# Designing an antibody Fv against a DinI-like protein

The target is a DinI-like family protein from Enterobacterales, or possibly one domain of it.

Target sequence: MLNIDIKFTERDIQGMPKGSMSALEKEIIKKIGIRYSDMILRVRKSSSQGINISGVKGEEKKQVMKAIEKIWEDDSWLPL

Starting design: VH: QVQLKESGPGLVAPSQSLSITCTVSGFSLDLYFVNWVRQPPEKGLEWLGMIGPSGTTTYNSALKSRLSITKDNSKSQVFLKMNSLQTDDTARYYCAMKLMTTGFQYWGQGTLVTVSA VL: NIMMTQSPSSLAVSAGEKVTMSCKSSQSLLSKNSGRNRLAWYQQKPGQSPKLLIYWASIRYSGVPDRFTGSGSGTDFTLTINSVQTEDLAVYYCHQYSDGHTFGGGTKLEIK

In silico complex, binder last:
């Protein structure tokens, strides 16, 4: 079972367009959740930043990380 | 709280290789893209390349044959290597970070590299 | 490869005056998928690293004063400083991130 936990600090959030965390959550469900229908996803504010991907290993984990990176570089889902 | 610090050799002879380390504190390399940008004295900015959260690299096509960018997430370090240096490679070398499609949000102070015989 | 041209190369104004500077790209920076221009502006004060001012052509980065305004679309972009302050002495660079990354040659702003 794929688990994705993405943590942003207040500083990270201030550097993003407003509503980016909610939009990111929806985009990850749209792009990754279709292959992993039982995926657990958290996109949240925290005192520390990071991304944790668990429940997959090796090449599969690499592909999930690359899929997230492509979302990072796509500005079509980010709010105005 | 957030700091990027470039560390390089200062002076390098022509035809030799350059190695610069960007040490990042207060940021996860699993979230941010790290870019390398240089600025010759009294001149503008030139993008060299970047490395993403997954380790994917992209380079300035004019310099690609001479460049290599790698990272070590556990040490919070990003490495720039540049081969076959010439005097016109003399510049201040910066590392800079971005999160998404928002431009380069955080910059180091830069390190001066002088290429001289 | 996208070329970026900034003008003027330098200008001088009195504090309180309005300043405009131009950035032109050889190709459109407009993303048809998102409707956003992939264009940023940076300020570099003497002896300092660049600081991000504007992204997506018109969005002020967090902490940037309201006097800085970005505008334009496609190939023609403008940075405006509505009431120049003495601390605005800097070189200003535009930056395209639509295809690779290219900076303009810069516009040097001096305060009389």
């Amino acid at each position: 079972m794929l688990n994705i936990d993405i943590k942003f600090t207040e500083r990270d959030i201030q550097g993003m367009p407003k509503g980016s965390m909610s939009a990111l959550e929806k985009e990850i469900i749209k792009k990754i959740g279709i292959r992993y229908s039982d995926m657990i996803l958290r996109v949240r504010k925290s005192s520390s930043q990071g991304i944790n991907i668990s429940g997959v290993k090796g090449e599969e984990k690499k592909q999930v990380m690359k899929a997230i990176e492509k979302i990072w570089e796509d500005d079509s889902w980010l709010p105005l | 709280q957030v700091q990027l610090k470039e560390s390089g050799p200062g002076l390098v002879a022509p035809s030799q290789s350059l190695s610069i380390t960007c040490t990042v504190s207060g940021f996860s390399l699993d979230l941010y893209f790290v870019n390398w940008v240089r600025q010759p004295p009294e001149k503008g900015l030139e993008w060299l390349g970047m490395i993403g959260p997954s380790g994917t690299t992209t380079y300035n096509s004019a310099l690609k044959s001479r460049l290599s960018i790698t990272k070590d997430n556990s040490k919070s370090q990003v490495f720039l290597k540049m081969n076959s240096l010439q005097t016109d490679d003399t510049a201040r070398y910066y590392c800079a970070m971005k999160l998404m499609t928002t431009g380069f949000q955080y910059w180091g102070q830069g390190t001066l590299v002088t290429v001289s015989a | 490869n996208i070329m970026m041209t900034q003008s003027p190369s330098s200008l001088a104004v009195s504090a309180g005056e309005k300043v405009t500077m131009s950035c032109k790209s050889s190709q459109s920076l407009l993303s048809k998928n998102s409707g956003r221009n992939r264009l940023a502006w940076y300020q570099q004060k003497p002896g300092q690293s660049p600081k991000l001012l504007i992204y997506w052509a018109s969005i002020r980065y967090s902490g940037v004063p309201d006097r800085f305004t970005g505008s334009g679309s496609g190939t023609d972009f403008t940075l405006t400083i509505n009431s120049v302050q003495t601390e605005d002495l800097a070189v200003y660079y535009c930056h395209q991130y639509s295809d690779g990354h290219t900076f303009g040659g810069g516009t040097k702003l001096e305060i009389k």

The site combines hydrophobic residues (Phe8, Met16, Ile51, Trp72, Leu78) with acidic ones (Asp12, Glu69, Glu73, Asp75). Binder residues carry HC (heavy chain) or LC (light chain) and are numbered sequentially along each chain; unprefixed residues are the target's. All structures and outcomes here are computed, not measured. Each variant is made from the reference, the best design so far, and compared with it.

## HC phenylalanine 33 to serine, LC arginine 36 to lysine

HC Phe33 (CDR-H1) lies against Glu69, Trp72 and Glu73, while LC Arg36 (CDR-L1) hydrogen-bonds to the Asp75 and Leu78 backbones. What does replacing both do?

Prediction: The modelled interface deteriorates. LC Lys36 keeps those bonds, but HC Ser33 only grazes Glu73, suggesting that lost aromatic packing is the cost.

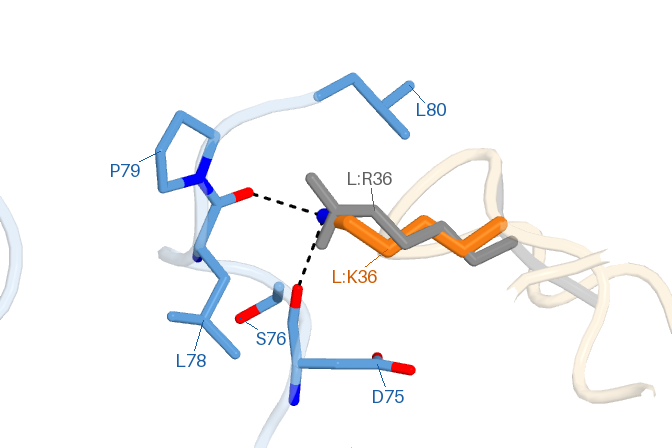
LC arginine 36 to lysine near Asp75 and Leu78, with the old side chain gray, the new orange and target residues blue. In every panel, a dashed line is a polar contact in that particular model; a bond that most other predictions lack is treated as absent in the text.

## HC serine 28 to phenylalanine, HC proline 53 to serine

HC Ser28 (CDR-H1) makes a backbone hydrogen bond to Gln49, and HC Pro53 (CDR-H2) touches Glu69. What follows?

Prediction: The modelled interface deteriorates sharply. HC Ser53 gains a backbone bond to Glu69, but HC Phe28 trades Gln49 for Gly50, perhaps because its bulk displaces the loop.

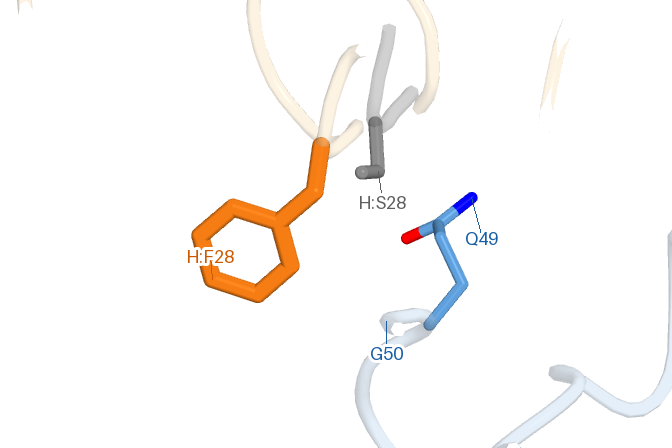
HC serine 28 to phenylalanine near Gln49 and Gly50.

## HC tyrosine 106 to isoleucine, LC arginine 36 to tyrosine

HC Tyr106 (CDR-H3) rests against Arg11, and LC Arg36 against Leu78 and Leu80. How does this variant fare?

Prediction: It deteriorates greatly in the model. HC Ile106 loses contact, and LC Tyr36 bonds to the Pro79 backbone instead of those of Asp75 and Leu78, possibly a poor exchange.

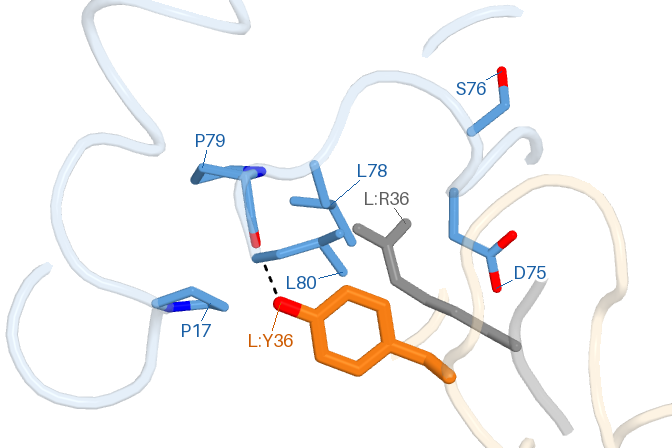
LC arginine 36 to tyrosine near Leu78 and Pro79.

## HC phenylalanine 33 to tyrosine, HC leucine 99 to glycine

HC Phe33 meets the Trp72 helix, and HC Leu99 (CDR-H3) contacts Phe8 and Met16. What changes?

Prediction: The modelled interface deteriorates markedly. HC Tyr33 hydrogen-bonds to Glu73, but HC Gly99 gives up hydrophobic contacts that probably matter more.

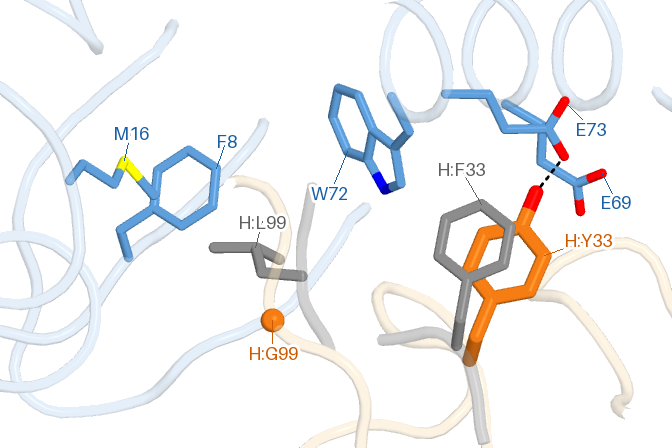
HC phenylalanine 33 to tyrosine and HC leucine 99 to glycine near Phe8 and Glu73.

## HC glycine 26 to glutamine, HC glutamine 105 to tyrosine

The HC Gly26 backbone (CDR-H1) bonds to Arg11, and HC Gln105 (CDR-H3) to the Gly15 backbone. What results?

Prediction: The modelled interface deteriorates. HC Gln26 bonds to Gln49 instead and HC Tyr105 finds no lasting partner, so lost hydrogen bonding may be responsible.

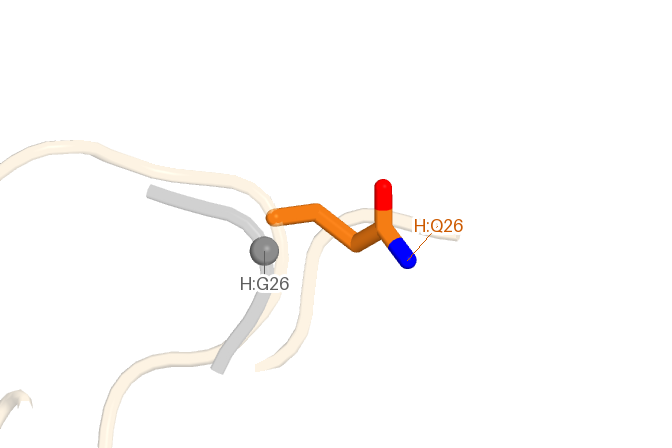
HC glycine 26 to glutamine, with no target residue close enough to draw.

## HC threonine 101 to asparagine, HC tyrosine 106 to glycine

In CDR-H3, HC Thr101 touches Glu73 and Asp75, and HC Tyr106 touches Arg11. What is the effect?

Prediction: The modelled interface holds level. HC Asn101 bonds to Asp75 and the Trp72 backbone, perhaps offsetting the contact HC Gly106 loses.

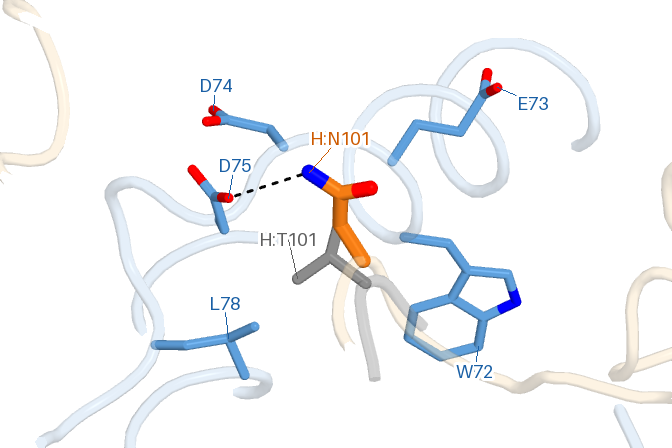
HC threonine 101 to asparagine near Trp72 and Asp75.

## LC arginine 36 to phenylalanine, LC arginine 38 to tyrosine

In CDR-L1, LC Arg36 bonds to target backbone and LC Arg38 forms a salt bridge with Asp75. How do aromatics compare?

Prediction: The modelled interface deteriorates severely, and the binder cannot be placed reliably. New contacts are therefore unknown, though removing two positive charges beside an acidic loop is a plausible cause.

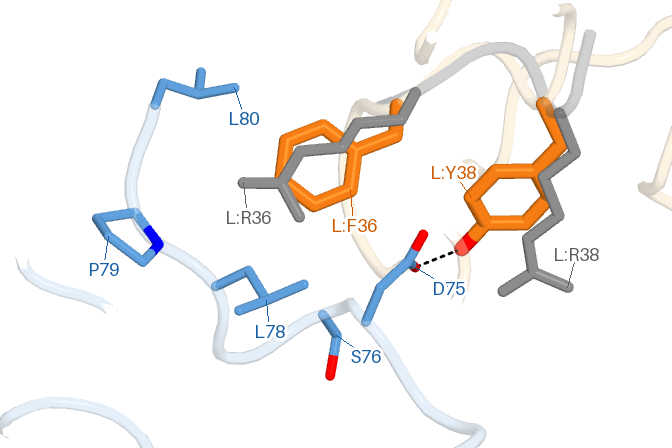
LC arginine 36 to phenylalanine and LC arginine 38 to tyrosine near Asp75.

## HC phenylalanine 27 to tryptophan, HC aspartate 30 to glycine

In CDR-H1, HC Phe27 contacts Arg11 and Gln49, and HC Asp30 contacts Ile51. What happens?

Prediction: The modelled interface deteriorates. HC Trp27 swaps Arg11 for Thr9, HC Gly30 hardly reaches the target, and HC Ser28 releases Gln49, suggesting a poorly seated loop.

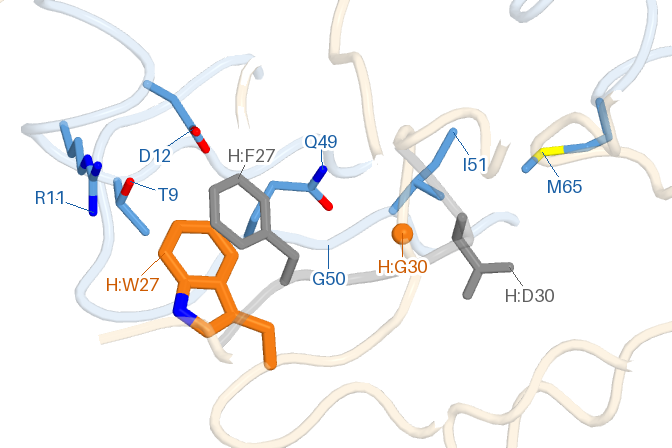
HC phenylalanine 27 to tryptophan and HC aspartate 30 to glycine near Gln49 and Ile51.

## HC tyrosine 32 to histidine, HC glycine 52 to serine

HC Tyr32 (CDR-H1) hydrogen-bonds to Asp12, while HC Gly52 (CDR-H2) skims Glu69. How does the interface respond?

Prediction: It deteriorates steeply in the model. HC His32 bonds to Gln49 and HC Ser52 to Glu69, apparently too little to replace the Asp12 bond.

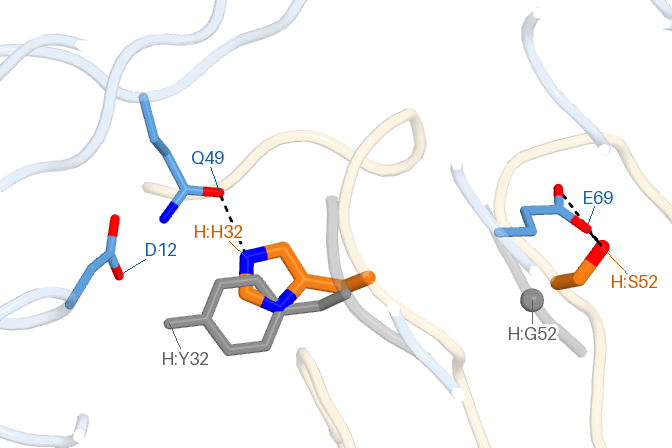
HC tyrosine 32 to histidine and HC glycine 52 to serine near Asp12 and Glu69.

## HC tyrosine 106 to tryptophan, LC tyrosine 55 to arginine

HC Tyr106 leans on Arg11, and framework residue LC Tyr55 on Pro17. What do these replacements bring?

Prediction: The modelled interface is essentially unchanged. HC Trp106 retains Arg11 and LC Arg55 bonds to the Gly15 backbone, seemingly an even trade.

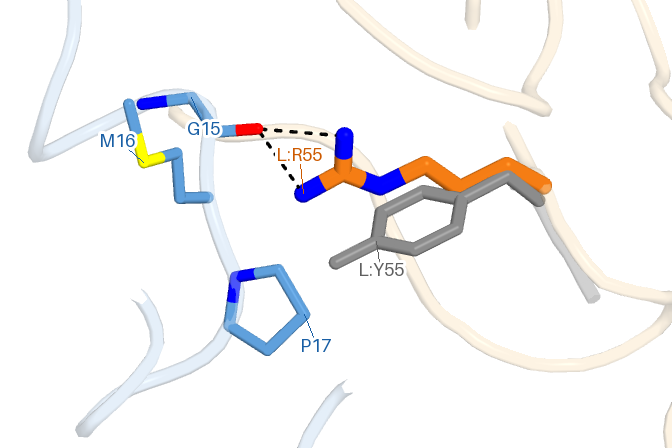
LC tyrosine 55 to arginine near Gly15 and Pro17.

## HC phenylalanine 33 to asparagine, HC methionine 100 to phenylalanine

HC Phe33 lies on the Trp72 helix, and HC Met100 (CDR-H3) among Met16, Trp77 and Leu78. What follows?

Prediction: The modelled interface deteriorates. HC Phe100 additionally reaches Phe8, Leu24 and Trp72, but HC Asn33 leaves the helix, which probably outweighs that gain.

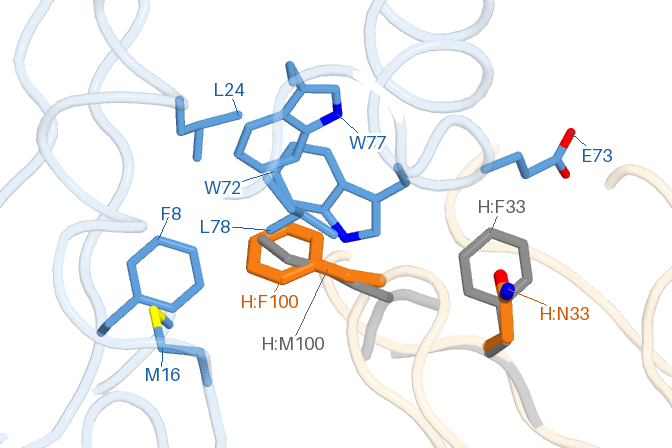
HC methionine 100 to phenylalanine and HC phenylalanine 33 to asparagine near Trp72.

## HC methionine 100 to phenylalanine, LC arginine 36 to lysine

HC Met100 contacts Met16, Trp77 and Leu78, while LC Arg36 bonds to the Asp75 and Leu78 backbones. How does this pairing fare?

Prediction: The modelled interface improves, and this variant becomes the reference. HC Phe100 adds Trp72, and LC Lys36 keeps both bonds while resting against Asp75. The ring plausibly fills the hydrophobic patch better, although neither replacement is tested alone.

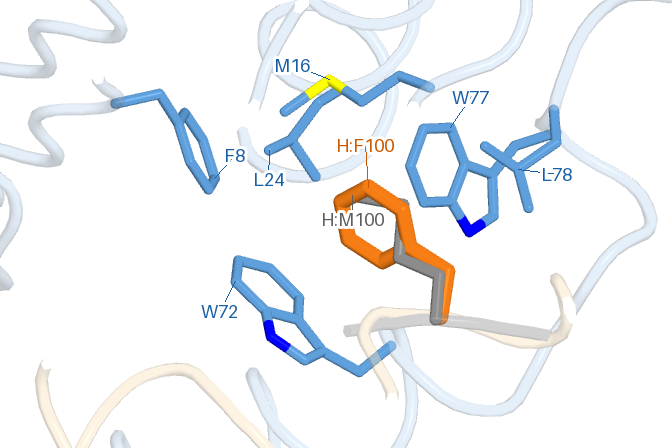
HC methionine 100 to phenylalanine near Met16, Trp72 and Trp77.

## HC phenylalanine 33 to aspartate, HC leucine 99 to glutamine

HC Phe33 touches Glu69, Trp72 and Glu73, and HC Leu99 now touches Phe8 and Trp72. How do polar residues compare?

Prediction: The modelled interface deteriorates sharply. HC Asp33 sits near Glu73, likely repelling it, and HC Gln99 exchanges its aromatic neighbours for Met16 and the Asp12 backbone.

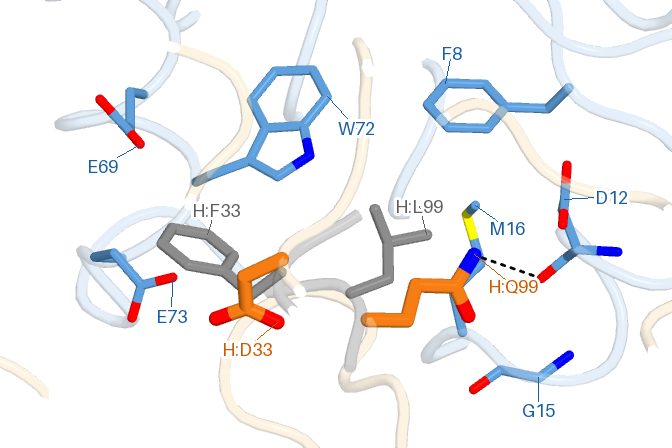
HC leucine 99 to glutamine and HC phenylalanine 33 to aspartate near Asp12 and Glu73.

## HC glycine 26 to serine, HC leucine 99 to tryptophan

HC Gly26 bonds to Arg11, and HC Leu99 lies against Phe8 and Trp72. What results?

Prediction: A large deterioration appears in the model. HC Ser26 loses the bond, and HC Trp99 shifts to Asp12, Gly15 and Met16, perhaps too big for leucine's place.

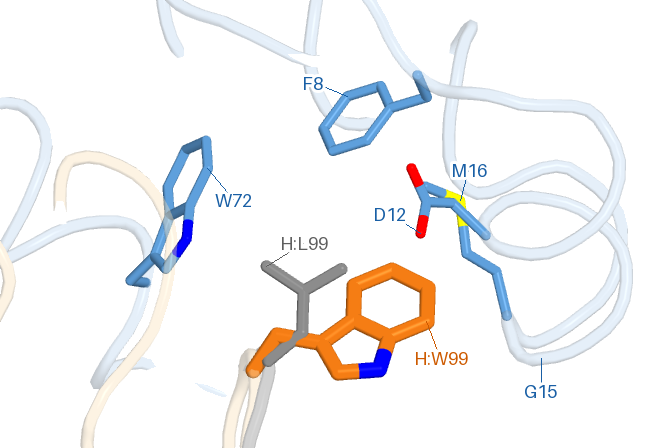
HC leucine 99 to tryptophan near Phe8, Asp12 and Met16.

## HC leucine 31 to serine, LC asparagine 33 to valine

HC Leu31 (CDR-H1) contacts Phe8, Trp72 and Gln49 through Ile51, while LC Asn33 (CDR-L1) brushes Asp74 and Ser76. What changes?

Prediction: The modelled interface deteriorates greatly. HC Ser31 bonds to the Ile51 backbone but loses Phe8, Gln49 and Trp72, the likelier cause since LC Val33 stays peripheral.

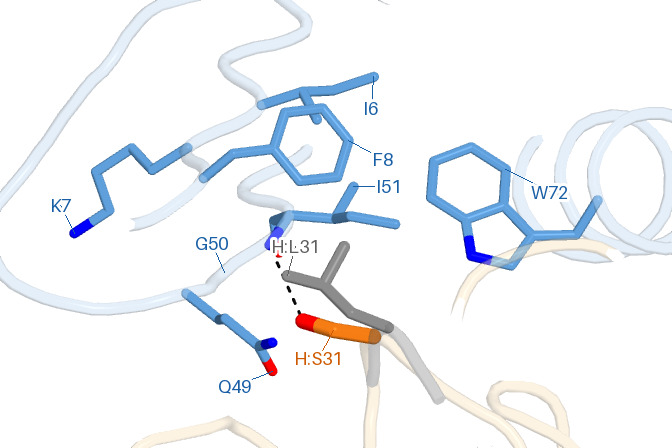
HC leucine 31 to serine near Phe8 and Ile51.

## HC proline 53 to isoleucine, HC threonine 101 to arginine

HC Pro53 touches Glu69, while HC Thr101 touches Glu73 and bonds to Asp75. What is the effect?

Prediction: The modelled interface improves, making this variant the reference. HC Ile53 spreads across Met65, Ile68, Glu69 and Trp72, and HC Arg101 bonds to the Glu73 backbone. Broader hydrophobic packing and positive charge beside an acidic helix may both contribute.

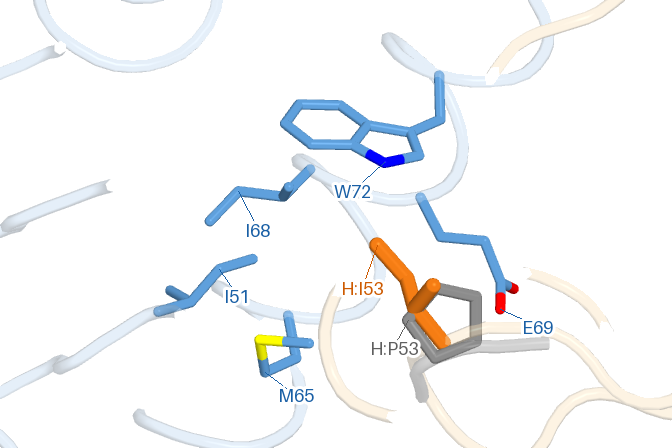
HC proline 53 to isoleucine near Met65, Ile68 and Trp72.

## HC serine 54 to alanine, HC glutamine 105 to alanine

HC Ser54 (CDR-H2) bonds to Glu69 through backbone and side chain, and HC Gln105 now only grazes Gly15. What happens?

Prediction: The modelled interface stays comparable. HC Ala105 has no steady contact, while HC Ala54 keeps the backbone bond and HC Gly55 adds another, possibly compensating for the missing hydroxyl.

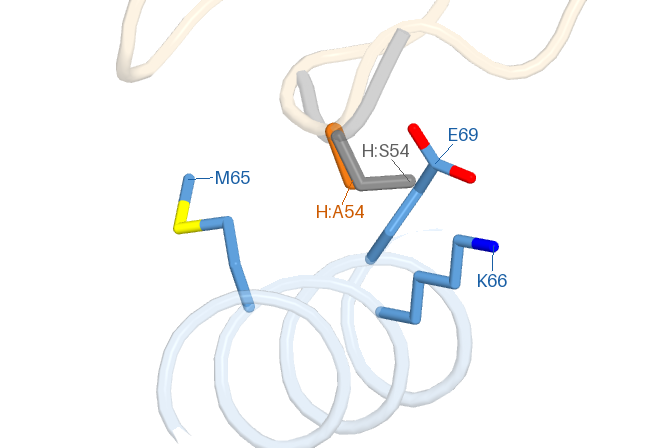
HC serine 54 to alanine near Met65 and Glu69.

## HC serine 54 to phenylalanine, HC arginine 101 to leucine

HC Ser54 contacts Met65, Lys66 and Glu69, and HC Arg101 contacts Glu73. How do hydrophobic residues compare?

Prediction: The modelled interface holds steady. HC Leu101 touches Glu73 and Asp75 and bonds backbone to backbone with Trp72. HC Phe54 reaches the target's Ile51, Ile53 and Ile68, but HC Ile53 loses Met65 and Ile68, so the neighbours may compete for one surface.

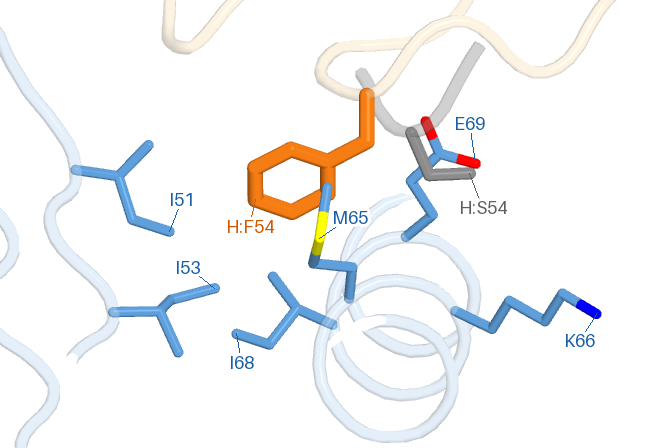
HC serine 54 to phenylalanine near Ile51, Met65 and Ile68.

## The resulting design

The best design combines HC proline 53 to isoleucine, HC methionine 100 to phenylalanine, HC threonine 101 to arginine and LC arginine 36 to lysine. Its interface is confidently modelled and improves greatly on the start.

Final design: VH: QVQLKESGPGLVAPSQSLSITCTVSGFSLDLYFVNWVRQPPEKGLEWLGMIGISGTTTYNSALKSRLSITKDNSKSQVFLKMNSLQTDDTARYYCAMKLFRTGFQYWGQGTLVTVSA VL: NIMMTQSPSSLAVSAGEKVTMSCKSSQSLLSKNSGKNRLAWYQQKPGQSPKLLIYWASIRYSGVPDRFTGSGSGTDFTLTINSVQTEDLAVYYCHQYSDGHTFGGGTKLEIK

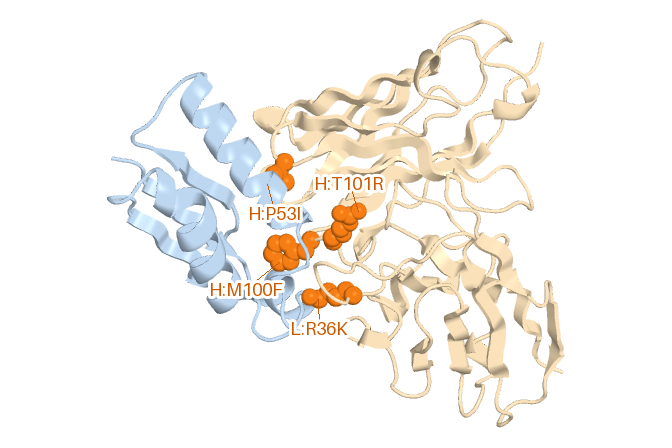
The final complex, with the target pale blue, the binder pale orange and changed side chains as orange spheres.

## What does this target want from a binder?

The predictions favor a hydrophobic centre around Phe8, Met16 and Trp72, built from HC Leu31, HC Phe33, HC Ile53, HC Leu99 and HC Phe100. Around it, they favor HC Tyr32 bonding to Asp12, and positive side chains (HC Lys98, LC Lys36, LC Arg38) facing Glu73 and the Asp75 loop. HC positions 54, 101 and 106 appear more tolerant, and the charge of HC Arg101 seems dispensable.

Because replacements come in pairs, individual effects remain inferences. Still, the predictions argue against small polar or acidic residues at HC 33, glycine, glutamine or tryptophan at HC 99, aromatics at LC 36 and LC 38, and changes that disturb CDR-H1 contacts, even when they add a hydrogen bond.